The target is a bacterial ABC transporter permease, or possibly one domain of it. Its binding site is a largely hydrophobic helical surface, bordered by loops that offer hydrogen-bonding partners.

Target sequence: MKKNFVICGIFGWCIEILWTAFEKFRRRDMKLIGNTSIWMFPIYGMASLFVPIYRFIKNANIVVRGFVYMLSIFTAEYITGYILKKRNMCPWDYSKAKYNINGLIRLDYAPLWFLVGLVFEKLVNTKN

The starting minibinder has 63 residues and two helices: SLMKRMLLKIFRKSLRFFQRELRKAEEENRKHPSEETRMRVMANQIAVAAARILIAIVDYMDD

Predicted structure:
Amino acid sequence: MKKNFVICGIFGWCIEILWTAFEKFRRRDMKLIGNTSIWMFPIYGMASLFVPIYRFIKNANIVVRGFVYMLSIFTAEYITGYILKKRNMCPWDYSKAKYNINGLIRLDYAPLWFLVGLVFEKLVNTKN
Amino acid sequence: SLMKRMLLKIFRKSLRFFQRELRKAEEENRKHPSEETRMRVMANQIAVAAARILIAIVDYMDD
Repeated sequence: MKKNFVICGIFGWCIEILWTAFEKFRRRDMKLIGNTSIWMFPIYGMASLFVPIYRFIKNANIVVRGFVYMLSIFTAEYITGYILKKRNMCPWDYSKAKYNINGLIRLDYAPLWFLVGLVFEKLVNTKN
Repeated sequence: SLMKRMLLKIFRKSLRFFQRELRKAEEENRKHPSEETRMRVMANQIAVAAARILIAIVDYMDD
């Protein structure tokens, strides 16, 4: 359980570093500085909660499971972002995105979160 | 599994990309030493390290 929290936190941090570095490349910011926040570690670590979620939905098909994880990620992102934004500590801001809600979630990321959720499902349920 | 193979392919491609960018940044820092070129080297070093960690984690995942 705590092992999954740490692994998910590290996995999420590293993905975010690569993603933000690559995004800067696409915007021609050739410094390529990838970044993340210390607050993102526990937020990604919360993906360890996919263990009990998986137990409840393990007999559903992959589309249903991915949808459940997608909704869970949106919910977690909104709640944690709302709390952090109130304290002026939220490390992300989607307010410039076309399909954002309060700058806290991006609806056009739905396919991404669907896939990410299935990856985290596999990661936290690895038996070795 | 298909997921593990795809993730390894993606992250290995990312590793090679940032390794190339690191070599470019190191050459530029040698020619024009500055805080900006030093930052560019460090940023690419961090990206390479992140990609290596991701590959290790994915290798750990069940097939």

All structures and binding outcomes here are computed, not measured. Each design edits the best design so far and is compared with it.

## Design 1: E21G and Y60S

The binder's Glu21, in helix 1, rests against target Leu32. Its Tyr60, in helix 2, meets target Thr126 and Asn128. How do E21G and Y60S affect binding?

Prediction: They greatly impair it. No reliable bound arrangement emerges. Glycine may loosen the helix, and serine gives up the aromatic ring.

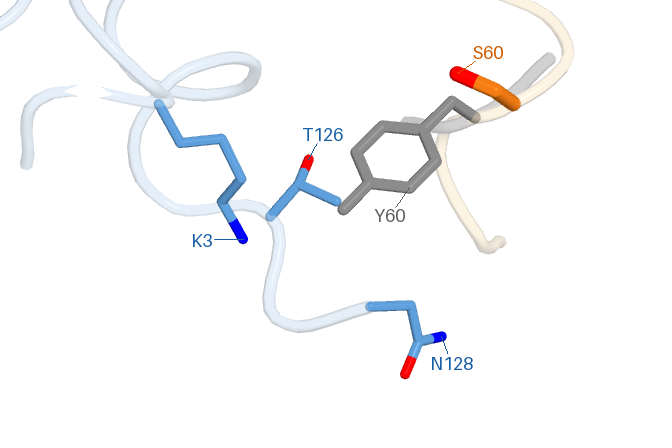
Y60S overlaid on the earlier pose near target Lys3, Thr126 and Asn128, with the old side chain gray, the new one orange and target residues blue. These views use one predicted model apiece and draw its polar contacts as dashes; the discussion ignores those that don't recur across predictions.

## Design 2: F17V

Binder Phe17 lies against target Phe22 and Phe25. Can we make F17V without losing binding?

Prediction: No, binding likely drops sharply. The complex becomes uncertain. Valine is probably too short to reach those aromatic partners.

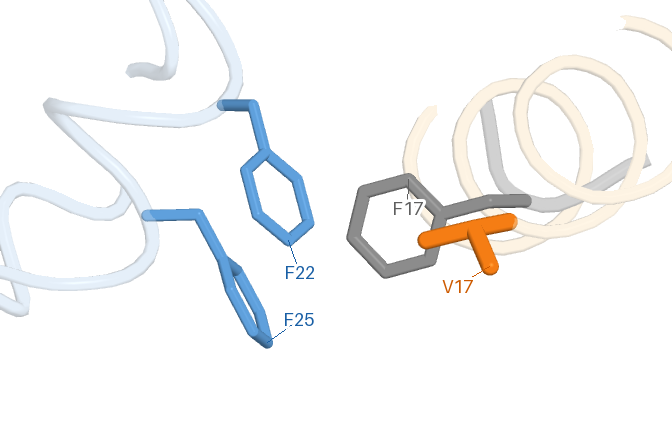
F17V on the earlier pose, beside target Phe22 and Phe25.

## Design 3: E21A and D63E

Binder Glu21 touches target Leu32, while the binder's terminal Asp63 makes a backbone hydrogen bond to target Lys122. Do E21A and D63E cost any binding?

Prediction: No, binding improves, and both edits carry forward. Ala21 only grazes Leu32, Glu63 keeps the bond, and binder Tyr60 gains contact with target Ile7. Alanine's preference for helices may contribute.

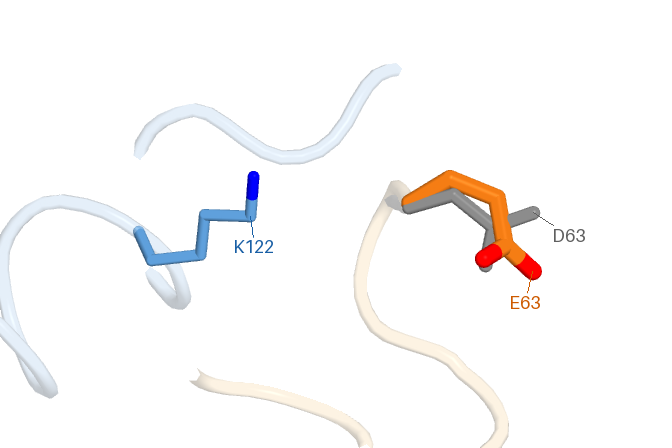
D63E beside target Lys122.

## Design 4: A47F and D62H

Binder Ala47, in helix 2, skims target Ile17 and Leu18. Asp62, in the binder's tail, hydrogen-bonds with target Thr126 and Lys127. With A47F and D62H, does binding go down?

Prediction: Yes, steeply. The binder has no dependable placement. Phenylalanine may crowd the interface, or histidine may disturb the tail's bonds.

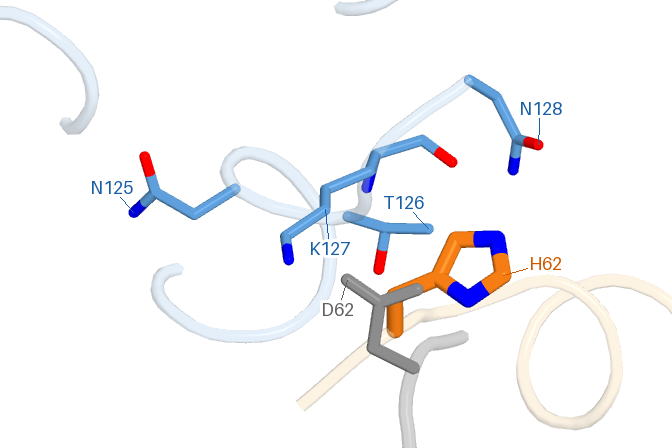
D62H on the earlier pose, near target Thr126 and Lys127.

## Design 5: A51P

Binder Ala51, within helix 2, sits against target Leu18. Is binding weaker or stronger with A51P?

Prediction: Much weaker. The new contacts are unclear. Proline lacks a backbone amide hydrogen and may distort this closely fitted turn.

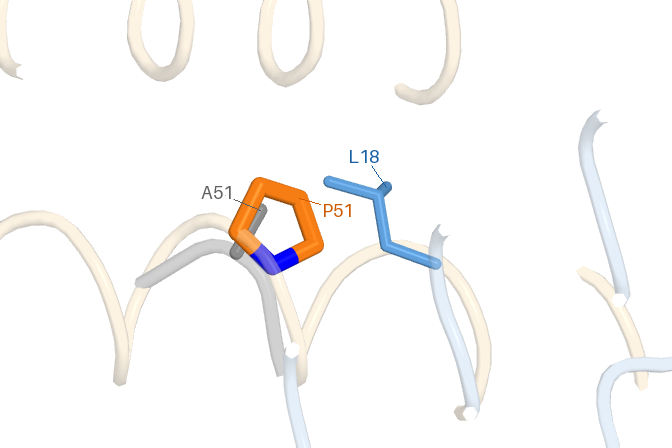
A51P beside target Leu18.

## Design 6: N44R and V58T

On binder helix 2, Asn44 brushes target Lys31 and Leu32, and Val58 brushes target Phe11. What do N44R and V58T do to binding?

Prediction: They weaken it severely, leaving the pose unresolved. Such light original contacts do not explain the loss.

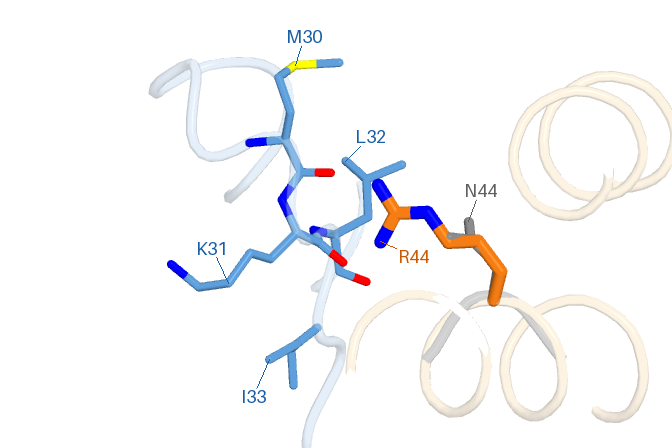
N44R on the earlier pose, near target Lys31 and Leu32.

## Design 7: R40W and M61L

Binder Arg40 meets target Lys31, and binder Met61 lies against target Lys122 and Leu123. Can we safely introduce R40W and M61L?

Prediction: No, binding should fall substantially. No convincing complex appears. Bulky tryptophan or branched leucine may fit poorly where a flexible chain sat.

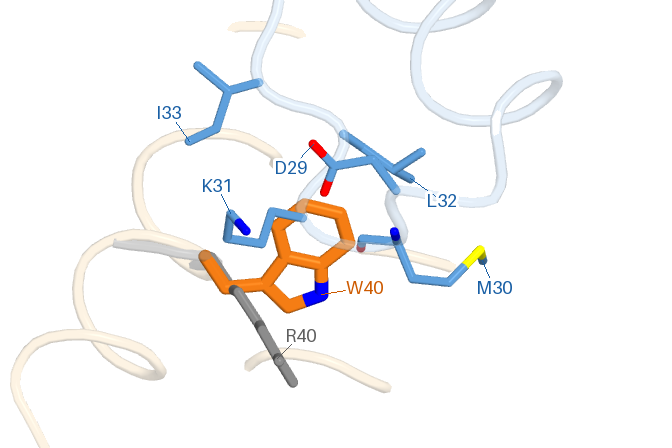
R40W on the earlier pose, near target Met30, Lys31 and Leu32.

## Design 8: S14D and E63R

Binder Ser14 just reaches target Leu18 and Phe22, and the backbone of binder Glu63 bonds to target Lys122. Is there a cost to S14D and E63R?

Prediction: Yes, a large one. Placement becomes unreliable. Aspartate's charge may not suit its hydrophobic neighbors, and arginine could repel Lys122.

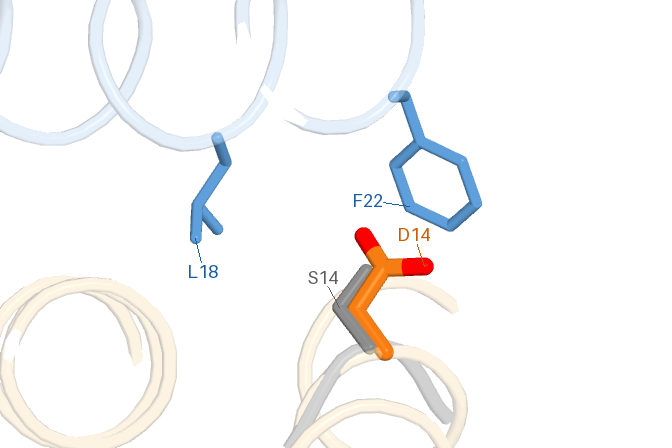
S14D on the earlier pose, beside target Leu18 and Phe22.

## Design 9: R40S and A50G

Binder Arg40 contacts target Lys31, while binder Ala50 nestles among target Cys14, Ile17 and Leu18. Do R40S and A50G lower binding?

Prediction: Yes, considerably. The interface is left in doubt. Both edits remove packing surface, and glycine may also destabilize helix 2.

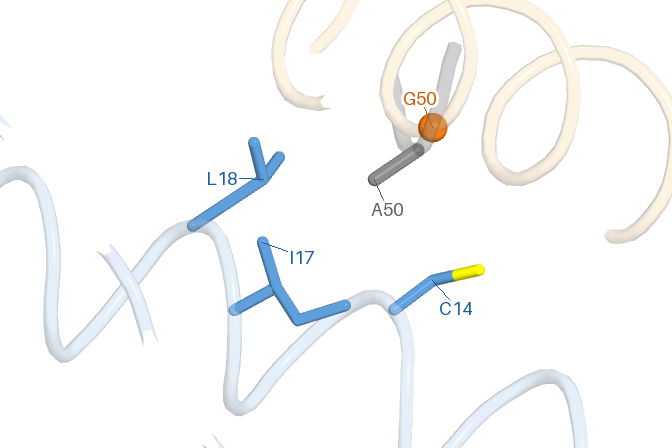
A50G on the earlier pose, among target Cys14, Ile17 and Leu18.

## Design 10: L7F and F18G

On binder helix 1, Leu7 touches target Val119, and Phe18 covers target Leu18, Ala21, Phe22 and Leu32. Weaker or stronger with L7F and F18G?

Prediction: Far weaker, with no clear pose. Glycine may leave that hydrophobic patch uncovered, though extra bulk at position 7 could also hurt.

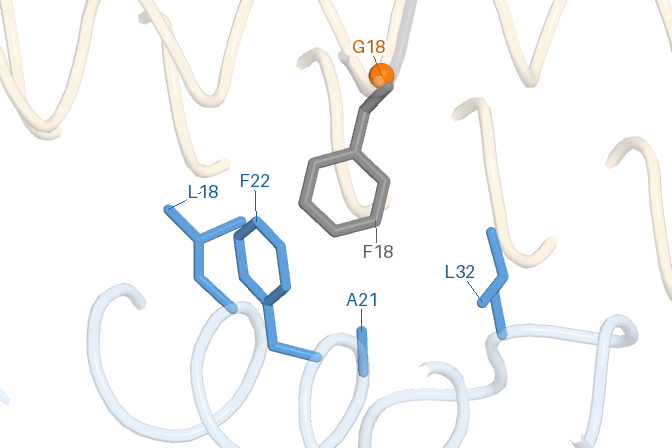
F18G on the earlier pose, facing target Leu18, Ala21, Phe22 and Leu32.

## Design 11: F18E and D62R

Binder Phe18 covers that same patch, and binder Asp62 bonds to target Thr126 and Lys127. How does binding respond to F18E and D62R?

Prediction: It deteriorates sharply. Contacts cannot be assigned reliably. Glutamate probably suits the oily patch poorly, and nearby target lysines may repel arginine.

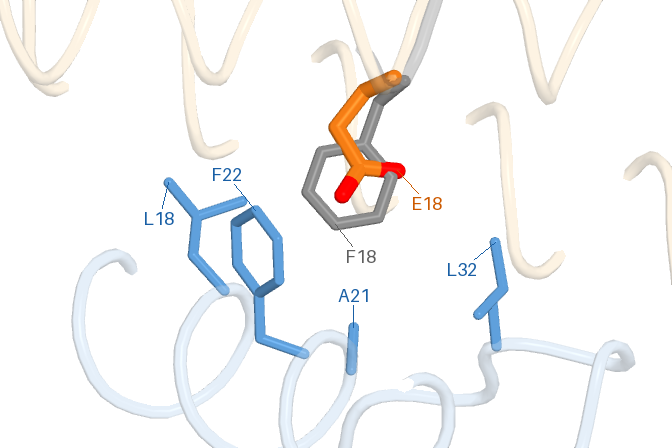
F18E on the earlier pose, facing target Leu18, Ala21, Phe22 and Leu32.

## Design 12: S1R and A51Q

The binder's first residue, Ser1, grazes target Lys122, and its Ala51 meets target Leu18. Can we make S1R and A51Q without worry?

Prediction: No, expect much weaker binding. The pose is uncertain. Glutamine may be too large and polar here, though arginine could share the blame.

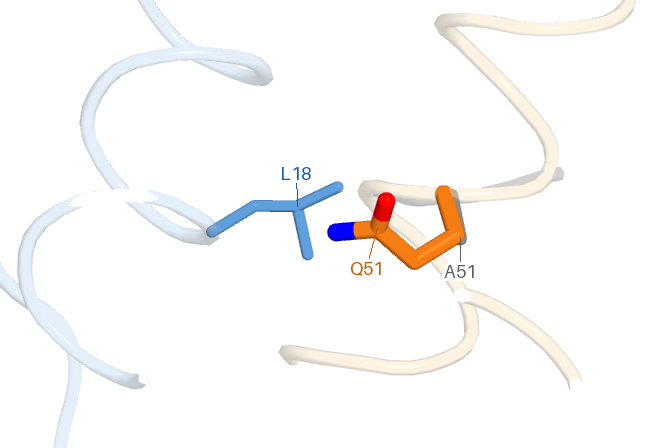
A51Q on the earlier pose, beside target Leu18.

## Design 13: I53M and D62T

Binder Ile53 presses against target Cys14, and binder Asp62 bonds to target Thr126 and Lys127. Do I53M and D62T sacrifice binding?

Prediction: Yes, a great deal. No trustworthy arrangement emerges. Threonine may miss aspartate's bond to the Lys127 backbone, or methionine may fit less snugly.

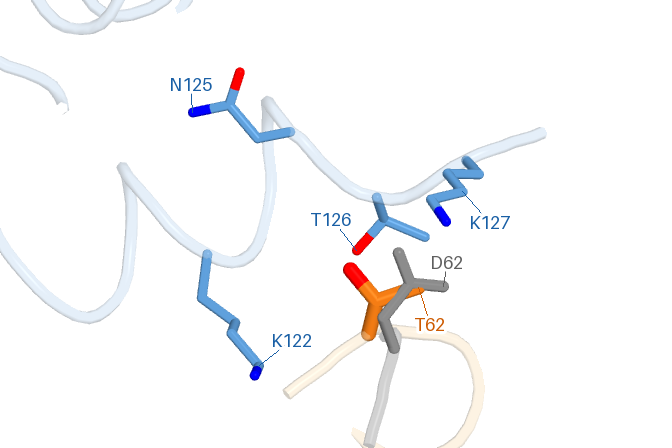
D62T on the earlier pose, near target Lys122, Thr126 and Lys127.

## Design 14: L54S

Binder Leu54, in helix 2, contacts target Phe11, Cys14, Ile15 and Leu18. If we introduce L54S, does binding go down?

Prediction: No, it rises greatly, and the edit carries forward. Ser54 touches only target Phe11. However, the binder's own Phe11 now reaches target Ile15 and Leu18, and its Val58 settles against target Phe11. A smaller side chain may let its neighbors move closer.

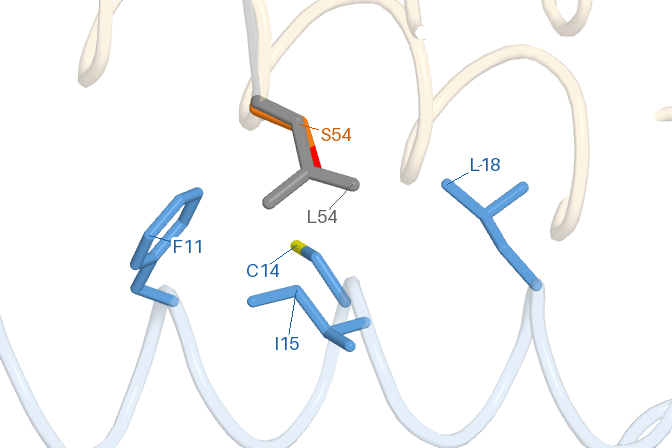
L54S among target Phe11, Cys14, Ile15 and Leu18.

## Design 15: Y60N

Binder Tyr60 now contacts target Ile7, Leu123, Thr126 and Asn128, with a backbone hydrogen bond to Asn128. Does Y60N make binding weaker or stronger?

Prediction: Much weaker, with an unresolved interface. Asparagine probably cannot replace the ring's broad packing, which fits the earlier design containing Y60S.

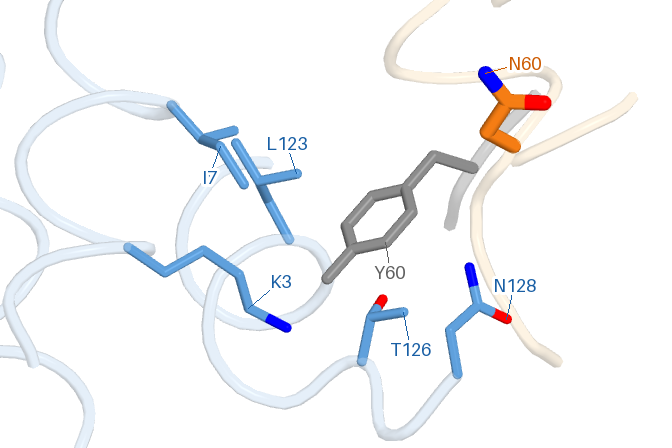
Y60N on the earlier pose, near target Ile7, Leu123, Thr126 and Asn128.

## Design 16: M3Q and F18W

Binder Met3 rests on target Leu118, Val119 and Lys122, and binder Phe18 still covers its patch around target Leu18. What is the effect of M3Q and F18W?

Prediction: Binding suffers badly. The binder's position is unclear. Glutamine may be too polar for its site, or tryptophan too large.

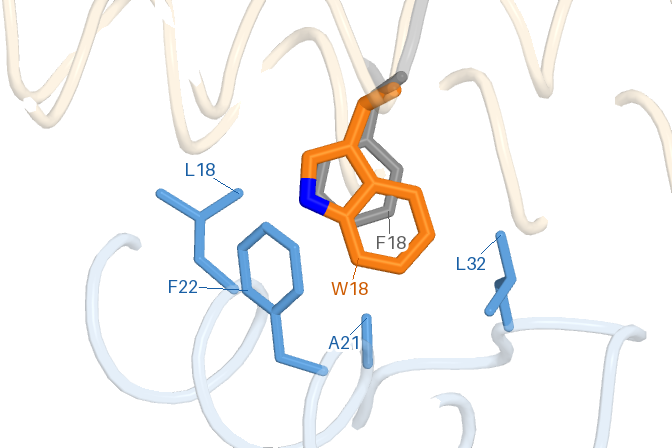
F18W on the earlier pose, facing target Leu18, Ala21, Phe22 and Leu32.

## Design 17: F18I and A47P

Binder Phe18 contacts target Leu18, Ala21, Phe22 and Leu32, while binder Ala47 skims target Ile17 and Leu18. Can we make F18I and A47P and keep binding?

Prediction: Yes, binding should improve, and both edits carry forward. Ile18 only brushes target Leu18 and Leu32, while Pro47 fits against target Ile17. Binder Ala21 closes on target Leu32, and binder Asn44 hydrogen-bonds to the target's Lys31 backbone. Binder Phe11 loses target Ile15, and binder Ser54 loses target Phe11. Proline may bend helix 2 helpfully here, but neither edit can be credited alone.

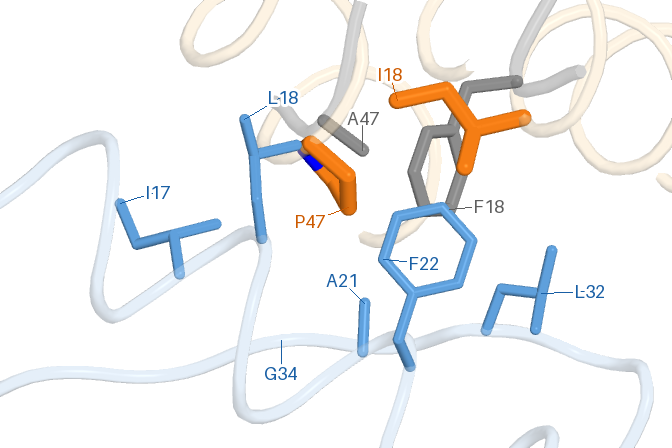
F18I and A47P near target Ile17, Leu18, Phe22 and Leu32.

## Design 18: A50L and D62S

Binder Ala50 sits among target Cys14, Ile17 and Leu18, and binder Asp62 bonds to target Lys122, Thr126 and Lys127. Do A50L and D62S cost us anything?

Prediction: Yes, binding falls steeply. The complex is no longer well defined. Leucine may overfill a tight space, and serine may weaken the tail's bonding.

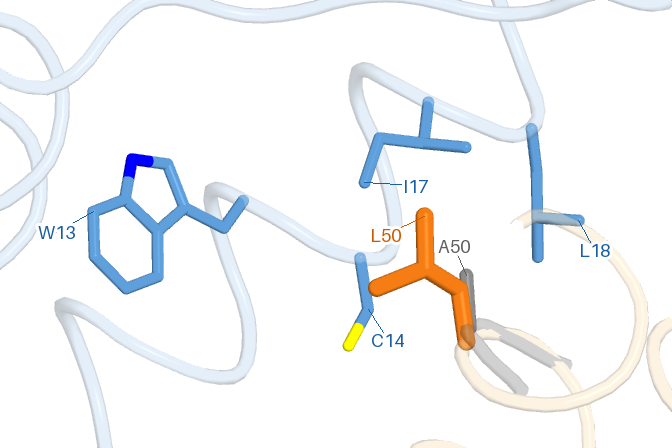
A50L on the earlier pose, among target Trp13, Cys14, Ile17 and Leu18.

## Design 19: A50N and V58I

Binder Ala50 has the same neighbors, and binder Val58 leans on target Phe11. Does binding drop with A50N and V58I?

Prediction: Yes, sharply. No reliable pose remains. Burying polar asparagine is a plausible cause, although isoleucine could add crowding.

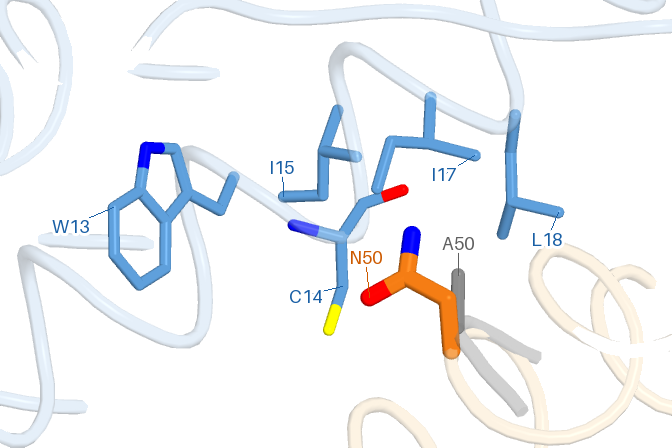
A50N on the earlier pose, among target Cys14, Ile17 and Leu18.

## What this target wants

Design 17 is the best overall. It carries F18I, E21A, A47P, L54S and D63E, has a confidently modelled interface, and is predicted to bind far better than the start.

Final sequence: SLMKRMLLKIFRKSLRFIQRALRKAEEENRKHPSEETRMRVMANQIPVAAARISIAIVDYMDE

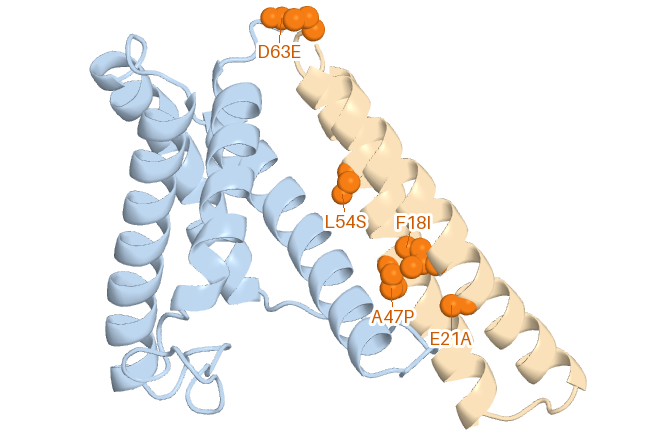
The final complex, with the target pale blue, the binder pale orange and side chains that differ from the start as orange spheres.

The predictions favor large hydrophobic side chains around a center of small ones. Single edits support the binder's aromatic Phe17, which ends up against target Phe25 and Leu32, and Tyr60, which spans target Ile7, Leu123, Thr126 and Asn128 and hydrogen-bonds to target Lys3. Binder Met3, Leu7, Phe11, Ile46, Ile53, Ile57, Val58 and Met61 add nonpolar packing.

Facing target Cys14, Ile17 and Leu18, the favored binder residues are compact: Pro47, Ala50 and Ala51. Nearby, serine clearly beats leucine at position 54. In the tail, the predictions favor keeping Asp62 and its hydrogen bonds, and at position 18 they accept phenylalanine or isoleucine. The evidence for positions 18, 47, 50 and 62 comes only from paired edits, so it is less firm.

The predictions argue against shrinking binder Phe17 or Tyr60 and against proline at position 51. More tentatively, they disfavor extra bulk at positions 50 and 51, and charges facing the target's hydrophobic surface.